Side-chain substitutions in a nanobody against the chaperone Skp

The target is the outer membrane chaperone Skp from the Bacteroidota/Chlorobiota group. The site is a helical surface where hydrophobic and aromatic side chains lie among charged ones.

Target sequence: MFRIFFVFCFLFFFEGYTQKFGYVNSEFILNSMPEYKEALSEIDNLSKAWEKEVSDMYIEIEKKEITLKNEEILLTKDMFEEKRLQLDEEWKEIKNYQQKVFGFEGLYFLKKKELIQPIQDILFESIEKIAKKNRLQIIFDKSSEPVLLYTNPIHDYTDYVLEDLGVTKKNN

Starting nanobody: QVQLQESGGGLVQAGGSLRLSCAASGSISSRGTMGWYRQAPGKQREFVAISLPEAEFYAGSVKGRFTISRDNAKNTVYLQMNSLEPEDTAVYYCNVLTIKGEYWGQGTQVTVSA

Co-folded model of the target and the binder:
């Protein structure tokens, strides 16, 4: 009798440790947040403004190439060579500016991160809150890797996160 | 070499206004990226505003309150800061990025009291 009771209590104790998981569509949630759409528009406008700035720099230096070509007959060999060298350096400087903006860890990507990061933080805080409330050990993102070939809708927490964020579903 | 000197910082009460100035010690091109950054104690330096020839961009926390402008004749960049909040307390840095290089000022302290 005592040994049977001990085994029965032991079985009840272990049943309390089941692992739970769920998933969300983070891309869908982000695209439903008005702040995210506004940030993407600002980032696009910023990119276009810098692209135009660089384009205008190339247009201007092309005009300087034409000017130097037309001035050649008015210059000594030494004067022409000095101006050629200055113009070649300016070409390099424009490329360096373009790299500083659009290159690896450039200003564009730092500003993009700065605009997006606060919104992602709000999303991740909501996901964590929903996970804790539902005792989930893991939440998978349906919109990223690994690819989920089948998901049961009963484990989808996307609508819970949308509700927590106070975001209405788009009626498109 | 271009040197940048900020001025106009100081102590102000919440809801107040300040105008920061950044004077360049040489002619700066009207092209390029000019801007303001800030660094609060214990935080990373963050973008505040940038000015391009035909566009201006602001950090979300200052949009609608701060205005960047420039006077190319004076080689000066301005930041008009209105409706200041204690969270705006930081060292403010002027930055100029042109094809000739990137230049930073030494910074000016802005302190907003409650």
């Amino acid at each position: 009798m005592f040994r049977i009771f001990f085994v029965f209590c032991f079985l009840f104790f272990f049943e309390g440790y089941t692992q739970k998981f769920g998933y969300v569509n983070s891309e869908f949630i982000l695209n439903s947040m008005p702040e995210y759409k506004e940030a993407l528009s600002e980032i696009d406008n910023l990119s276009k403004a810098w692209e135009k700035e660089v384009s205008d720099m190339y247009i201007e230096i092309e005009k300087k190439e034409i000017t130097l070509k037309n001035e050649e007959i008015l210059l000594t060999k030494d004067m022409f060579e000095e101006k050629r060298l200055q113009l070649d350096e300016e070409w390099k400087e424009i490329k360096n500016y373009q790299q500083k903006v659009f290159g690896f860890e450039g200003l564009y990507f730092l500003k993009k991160k700065e605009l997006i990061q606060p919104i992602q933080d709000i999303l991740f805080e909501s996901i964590e809150k929903i996970a804790k409330k539902n005792r989930l050990q893991i939440i998978f993102d349906k919109s990223s890797e690994p690819v989920l070939l089948y998901t049961n809708p009963i484990h989808d927490y996307t609508d819970y996160v949308l509700e927590d964020l106070g975001v209405t579903k788009k009626n498109n | 070499q271009v040197q940048l000197q900020e001025s106009g910082g100081g102590l102000v009460q919440a809801g107040g206004s300040l105008r920061l100035s950044c004077a360049a010690s040489g002619s700066i091109s009207s092209r390029g990226t000019m801007g303001w950054y800030r660094q609060a104690p214990g935080k990373q330096r963050e973008f505040v505003a940038i000015s391009l020839p035909e566009a201006e961009f602001y950090a979300g926390s200052v949009k609608g309150r701060f205005t960047i402008s420039r006077d190319n004749a004076k080689n000066t960049v301005y930041l008009q800061m209105n409706s200041l909040e204690p969270e705006d307390t930081a060292v403010y840095y002027c930055n100029v990025l042109t094809i000739k290089g990137e230049y930073w000022g030494q910074g000016t302290q802005v302190t907003v009291s409650a």

Residues are numbered sequentially along each chain, not by an antibody scheme. Every structure and binding outcome here is a computer prediction, and none has been measured. Each mutant is made from and compared with the reference, the best design up to that point.

What happens when the starting nanobody takes Phe57 to Val in CDR2 and Ile99 to Met in CDR3? The modelled interface improves. Phe57 lay against the target's Asn45, Leu46 and Ala49, whereas the smaller valine meets Leu46 and Leu115, a natural pairing of aliphatic groups. Met99 keeps the isoleucine's contacts with the target's Met57, Glu93 and Ile94 but loses Tyr97. Either substitution could be responsible, and both enter the reference.

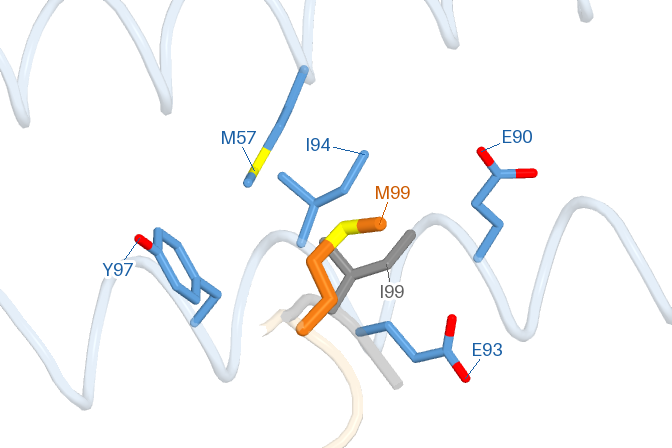
Ile99 to Met beside the target's Met57, Glu93, Ile94 and Tyr97, with the old side chain gray, the new one orange and target residues blue. In every panel, a dashed line is a polar contact in that particular model; the text follows the consensus of the predictions, so the two can differ.

How does Thr33 to Lys in CDR1 fare together with Met99 to Arg? Computed binding goes down sharply, and the mutant has no reliable placement on Skp. Thr33 had hydrogen-bonded to the target's Trp50, and Met99 had rested on Met57 and Ile94. Long, charged side chains may suit neither largely nonpolar setting, though their effects cannot be separated.

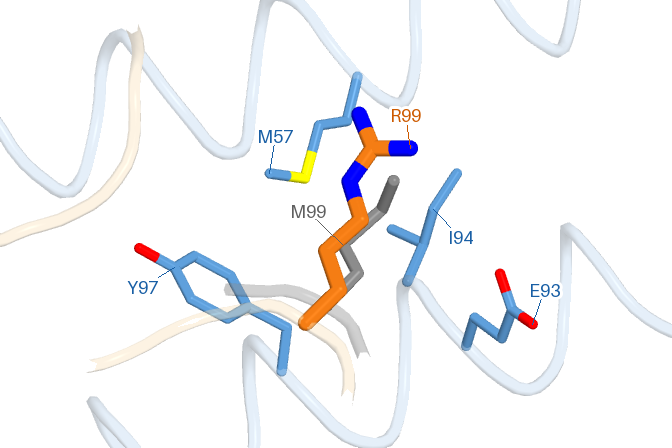
Met99 to Arg, with the target's Met57, Glu93, Ile94 and Tyr97.

What does Arg31 to Tyr do in CDR1? Computed binding is about the same. The arginine lay along the target's Glu53 and Met57 and formed a salt bridge with Glu60. Tyrosine gives up the bridge, keeps the packing and adds Asp56. Either the ring compensates or the bridge is worth little. The reference keeps Arg31.

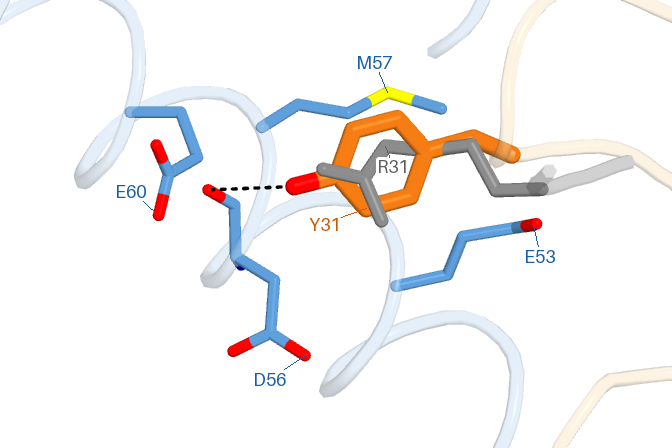
Arg31 to Tyr, with the target's Glu53, Asp56, Met57 and Glu60.

And Leu52 to Val in CDR2? This mutant is a better predicted binder. Leucine touched the target's Ala49 and Trp50; valine touches Leu46 and Trp50, and the binder's Ala55 now reaches Leu46 too. The shorter side chain probably lets the loop settle against this hydrophobic patch, outweighing a lost salt bridge from the binder's Glu54 to the target's Lys52. Val52 is carried forward.

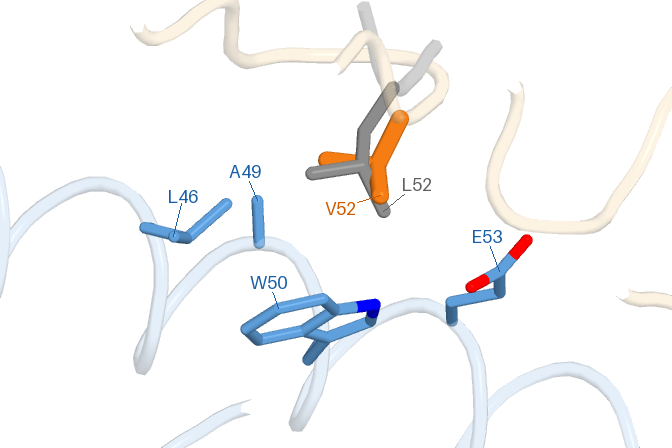
Leu52 to Val, with the target's Leu46, Ala49, Trp50 and Glu53.

What follows from Gly32 to Glu in CDR1, with Ile50 to Tyr and Tyr58 to His in CDR2? The modelled interface deteriorates severely, leaving no trustworthy pose. The backbone of Gly32 had hydrogen-bonded to the target's Glu53, Ile50 had leaned on Lys111, and Tyr58 had only grazed Leu115. A glutamate near Glu53 could be repelled, and a ring at 50 could crowd the interface, but neither is tested alone.

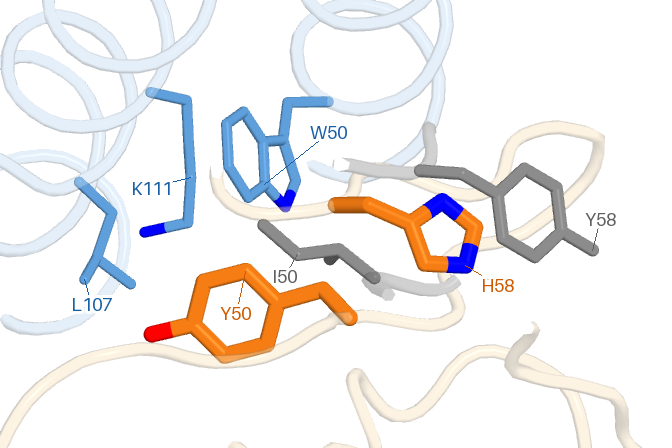
Ile50 to Tyr and Tyr58 to His, with the target's Trp50, Leu107 and Lys111.

What about Ile50 to Val paired with Leu97 to Ile in CDR3? The pair is computed to be unfavorable. Val50 still meets the target's Lys111, and Ile97 retains the leucine's partners, Tyr97, Lys100 and Leu107. The binder's Glu102 even gains a salt bridge to the target's Lys100. These contacts do not explain the decline, and the reference stands.

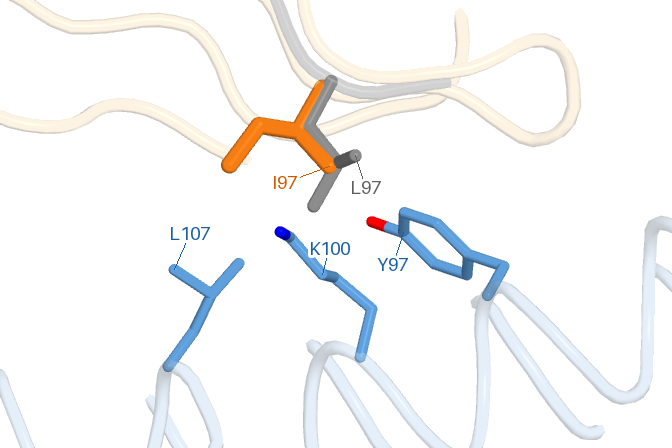
Leu97 to Ile, with the target's Tyr97, Lys100 and Leu107.

How does CDR3 respond to Thr98 to Asn and Met99 to Pro? Computed binding goes up. Position 98 only brushes the target's Tyr97, before and after. Proline keeps the methionine's contacts with the target's Met57 and Glu93 and exchanges Ile94 for Tyr97. Its ring can pack well on an aromatic side chain and may stiffen the loop, although Asn98 could also contribute. Both join the reference.

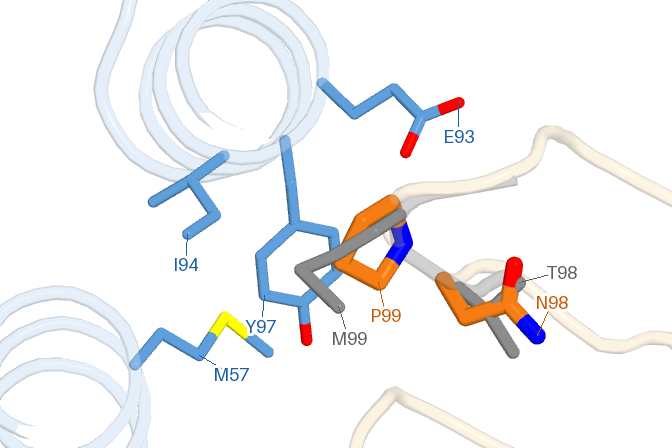
Met99 to Pro and Thr98 to Asn, with the target's Met57, Glu93, Ile94 and Tyr97.

What if Tyr58 to Asp accompanies Leu97 to Ile? The result is a poorer predicted binder, and its pose shifts. Residue 97 leaves the target's Tyr97 and Lys100 for Gln98, Gln99 and Phe102, while residue 58 moves from the edge of Leu115 to the edge of Glu62. The binder's Arg31, Thr33 and Val52 all lose packing. An added negative charge near this acidic surface may contribute, but the isoleucine is also suspect.

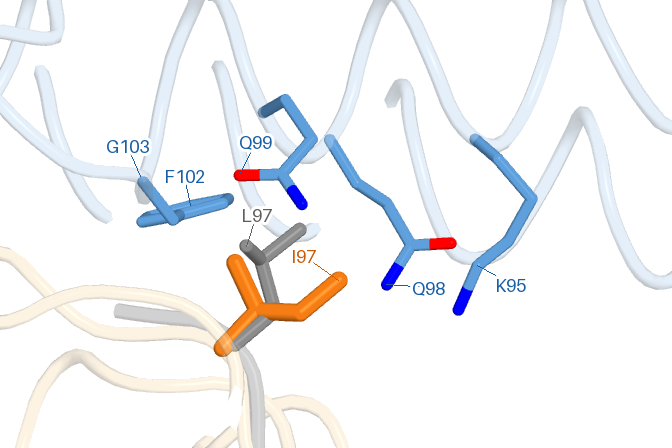
Leu97 to Ile, with the old binder laid onto the new pose and the target's Gln98, Gln99 and Phe102.

What comes of Pro53 to Thr and Val57 to Ala in CDR2, plus Asn98 to Leu? The modelled interface improves. Ala57 keeps the valine's contacts with the target's Leu46 and Leu115 and adds Glu42, which also gains a hydrogen bond to the backbone of the binder's Tyr58. Thr53 has less contact with the target's Glu53 than proline had, and Leu98 stays peripheral. Closer approach around the small alanine is a plausible but unisolated cause. All three pass into the reference.

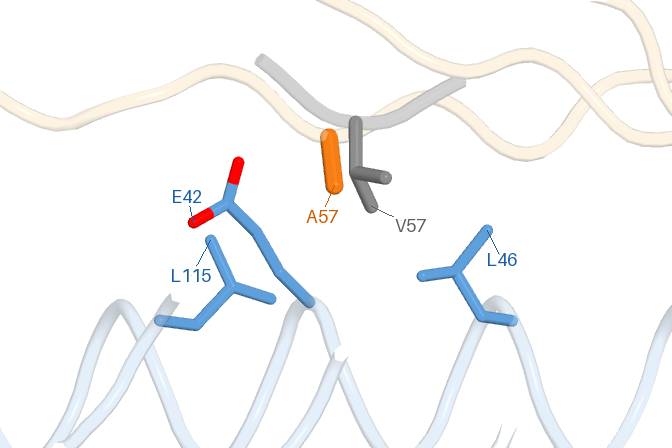
Val57 to Ala, with the target's Glu42, Leu46 and Leu115.

How do Val52 to Leu, Ala57 to Phe and Pro99 to Ala work together? They are computed to be strongly unfavorable. Leu52 touches the same target residues as valine, Ala49 and Trp50. Phe57 gains Asn45 and Ala49 but loses Leu115, and the binder's Ile50 comes away from Leu46 and Lys111. Ala99 gives up the target's Met57 and Tyr97 while picking up Ile94. Bulk in CDR2 may prop the surfaces apart, while alanine may be too small at 99.

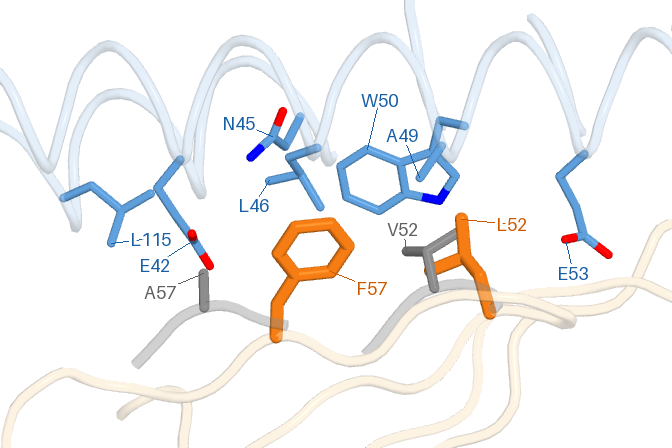
Ala57 to Phe and Val52 to Leu, with target residues including Asn45, Leu46, Ala49, Trp50 and Leu115.

What is the effect of Thr33 to Ser, Glu56 to Pro and Glu102 to Asp, one in each CDR? The modelled interface is essentially unchanged in quality. Serine preserves the threonine's hydrogen bonds to the target's Trp50 and Tyr97, though not its packing on Leu107, suggesting that the hydroxyl matters more than the methyl. Position 56 still skims the target's Glu42, and 102 loses a faint contact with Lys100. None is carried forward.

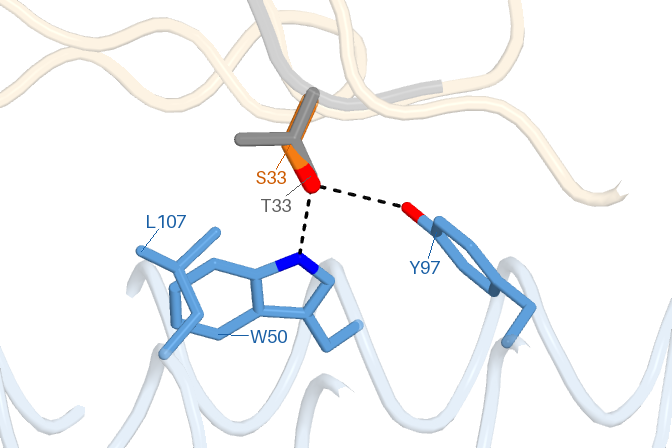
Thr33 to Ser, with the target's Trp50, Tyr97 and Leu107.

What does Arg31 to Ser do on its own? Computed binding holds level, and the reference is retained. Serine loses the salt bridge to the target's Glu60 and scarcely reaches Glu53 and Met57. Since both tyrosine and serine can replace the arginine, this side chain appears to contribute little.

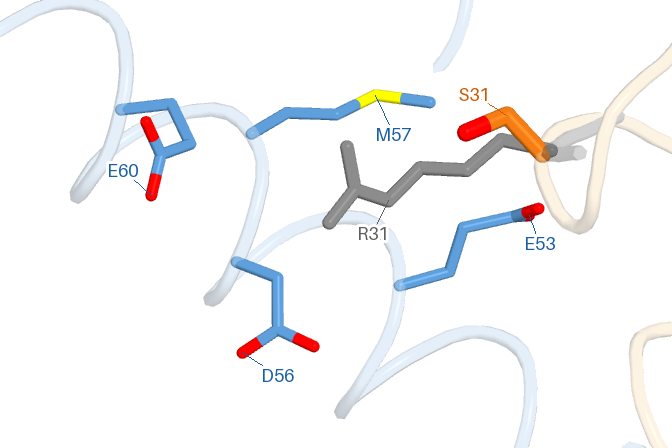
Arg31 to Ser, with the target's Glu53, Asp56, Met57 and Glu60.

And the binder's Lys100 to Tyr in CDR3? This is a much poorer predicted binder. The lysine formed a salt bridge with the target's Glu93, which a neutral ring cannot do. The nanobody adopts a different pose, with Tyr100 just grazing the target's Gln99. The charge pair probably helps hold CDR3 in place.

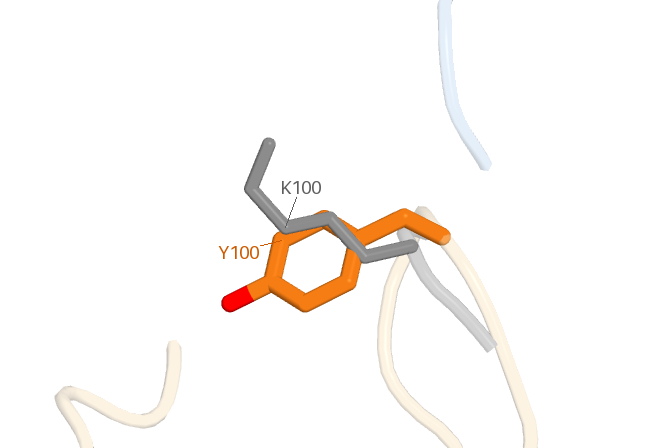
Lys100 to Tyr, with the old binder laid onto the new pose and no target residue near enough to draw.

What happens with Thr33 to Trp and Leu97 to Tyr? Computed binding goes down. Trp33 lies against the target's Trp50, Leu107 and Lys111 but lacks the threonine's hydrogen bonds to Trp50 and Tyr97. The new tyrosine hydrogen-bonds to the target's Lys100 and touches Leu107, yet loses the leucine's contact with the target's Tyr97. The added aromatic surface apparently does not repay these losses.

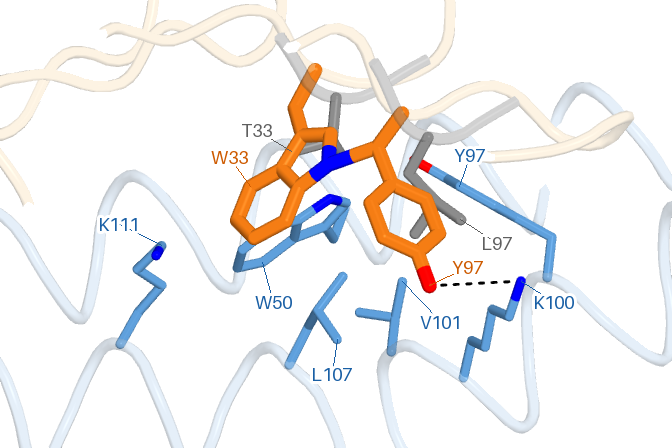
Thr33 to Trp and Leu97 to Tyr, with target residues including Trp50, Tyr97, Lys100, Leu107 and Lys111.

How does Leu97 to Ile fare alongside Pro99 to Tyr? The modelled interface deteriorates. Ile97 trades the target's Tyr97 for Leu107. Tyr99 keeps the proline's partners, Met57, Glu93 and Tyr97, but the binder's Lys100 loses its salt bridge to Glu93, perhaps because the larger ring displaces the loop. The reference is unchanged.

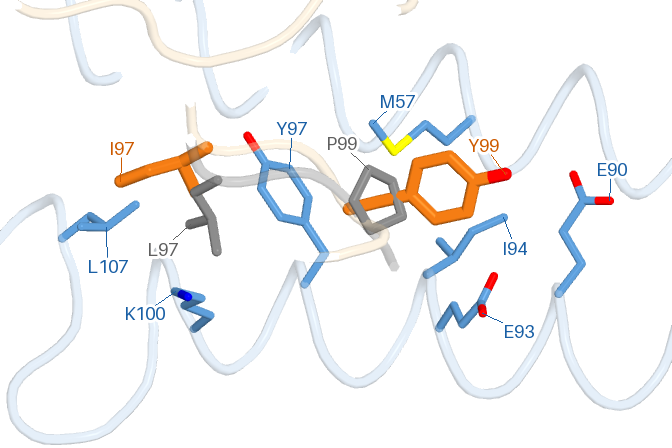
Pro99 to Tyr and Leu97 to Ile, with target residues including Met57, Glu93, Tyr97, Lys100 and Leu107.

The best design overall carries Leu52 to Val, Pro53 to Thr, Phe57 to Ala, Thr98 to Leu and Ile99 to Pro. It is a far better predicted binder than the start, with a confidently modelled interface.

Its sequence: QVQLQESGGGLVQAGGSLRLSCAASGSISSRGTMGWYRQAPGKQREFVAISVTEAEAYAGSVKGRFTISRDNAKNTVYLQMNSLEPEDTAVYYCNVLLPKGEYWGQGTQVTVSA

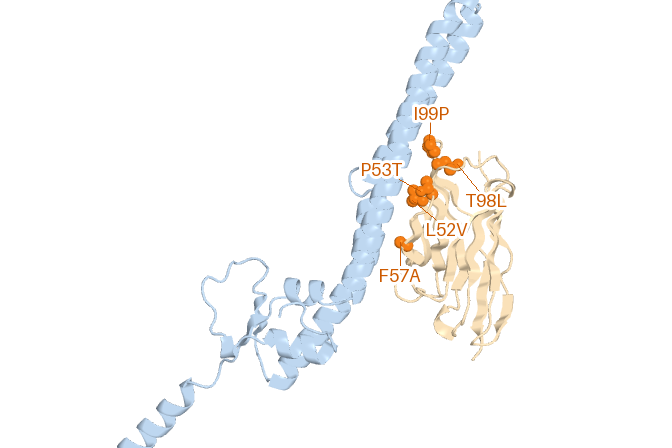
The final complex, with the target pale blue, the binder pale orange and the side chains that differ from the start as orange spheres.

The predictions favor compact nonpolar side chains in CDR2, with Val52 against the target's Ala49 and Trp50, Ala57 against Leu46 and Leu115, and Ile50 retained between them on Leu46, Trp50 and Lys111. In CDR1 they favor keeping Gly32, whose backbone meets the target's Glu53, and a small hydroxyl at 33 for Trp50 and Tyr97. The binder's position 31 is permissive.

In CDR3 they favor Leu97 and Pro99 on the target's Tyr97, followed by the binder's Lys100 paired with Glu93. The clearest things to avoid are replacing that lysine with a neutral ring and lengthening 52 back to leucine. Bulk at the binder's 33, 50, 57 or 99, alanine at 99, acids at 32 or 58, and isoleucine or tyrosine at 97 also accompany poorer predicted binding, though only in combination with other substitutions.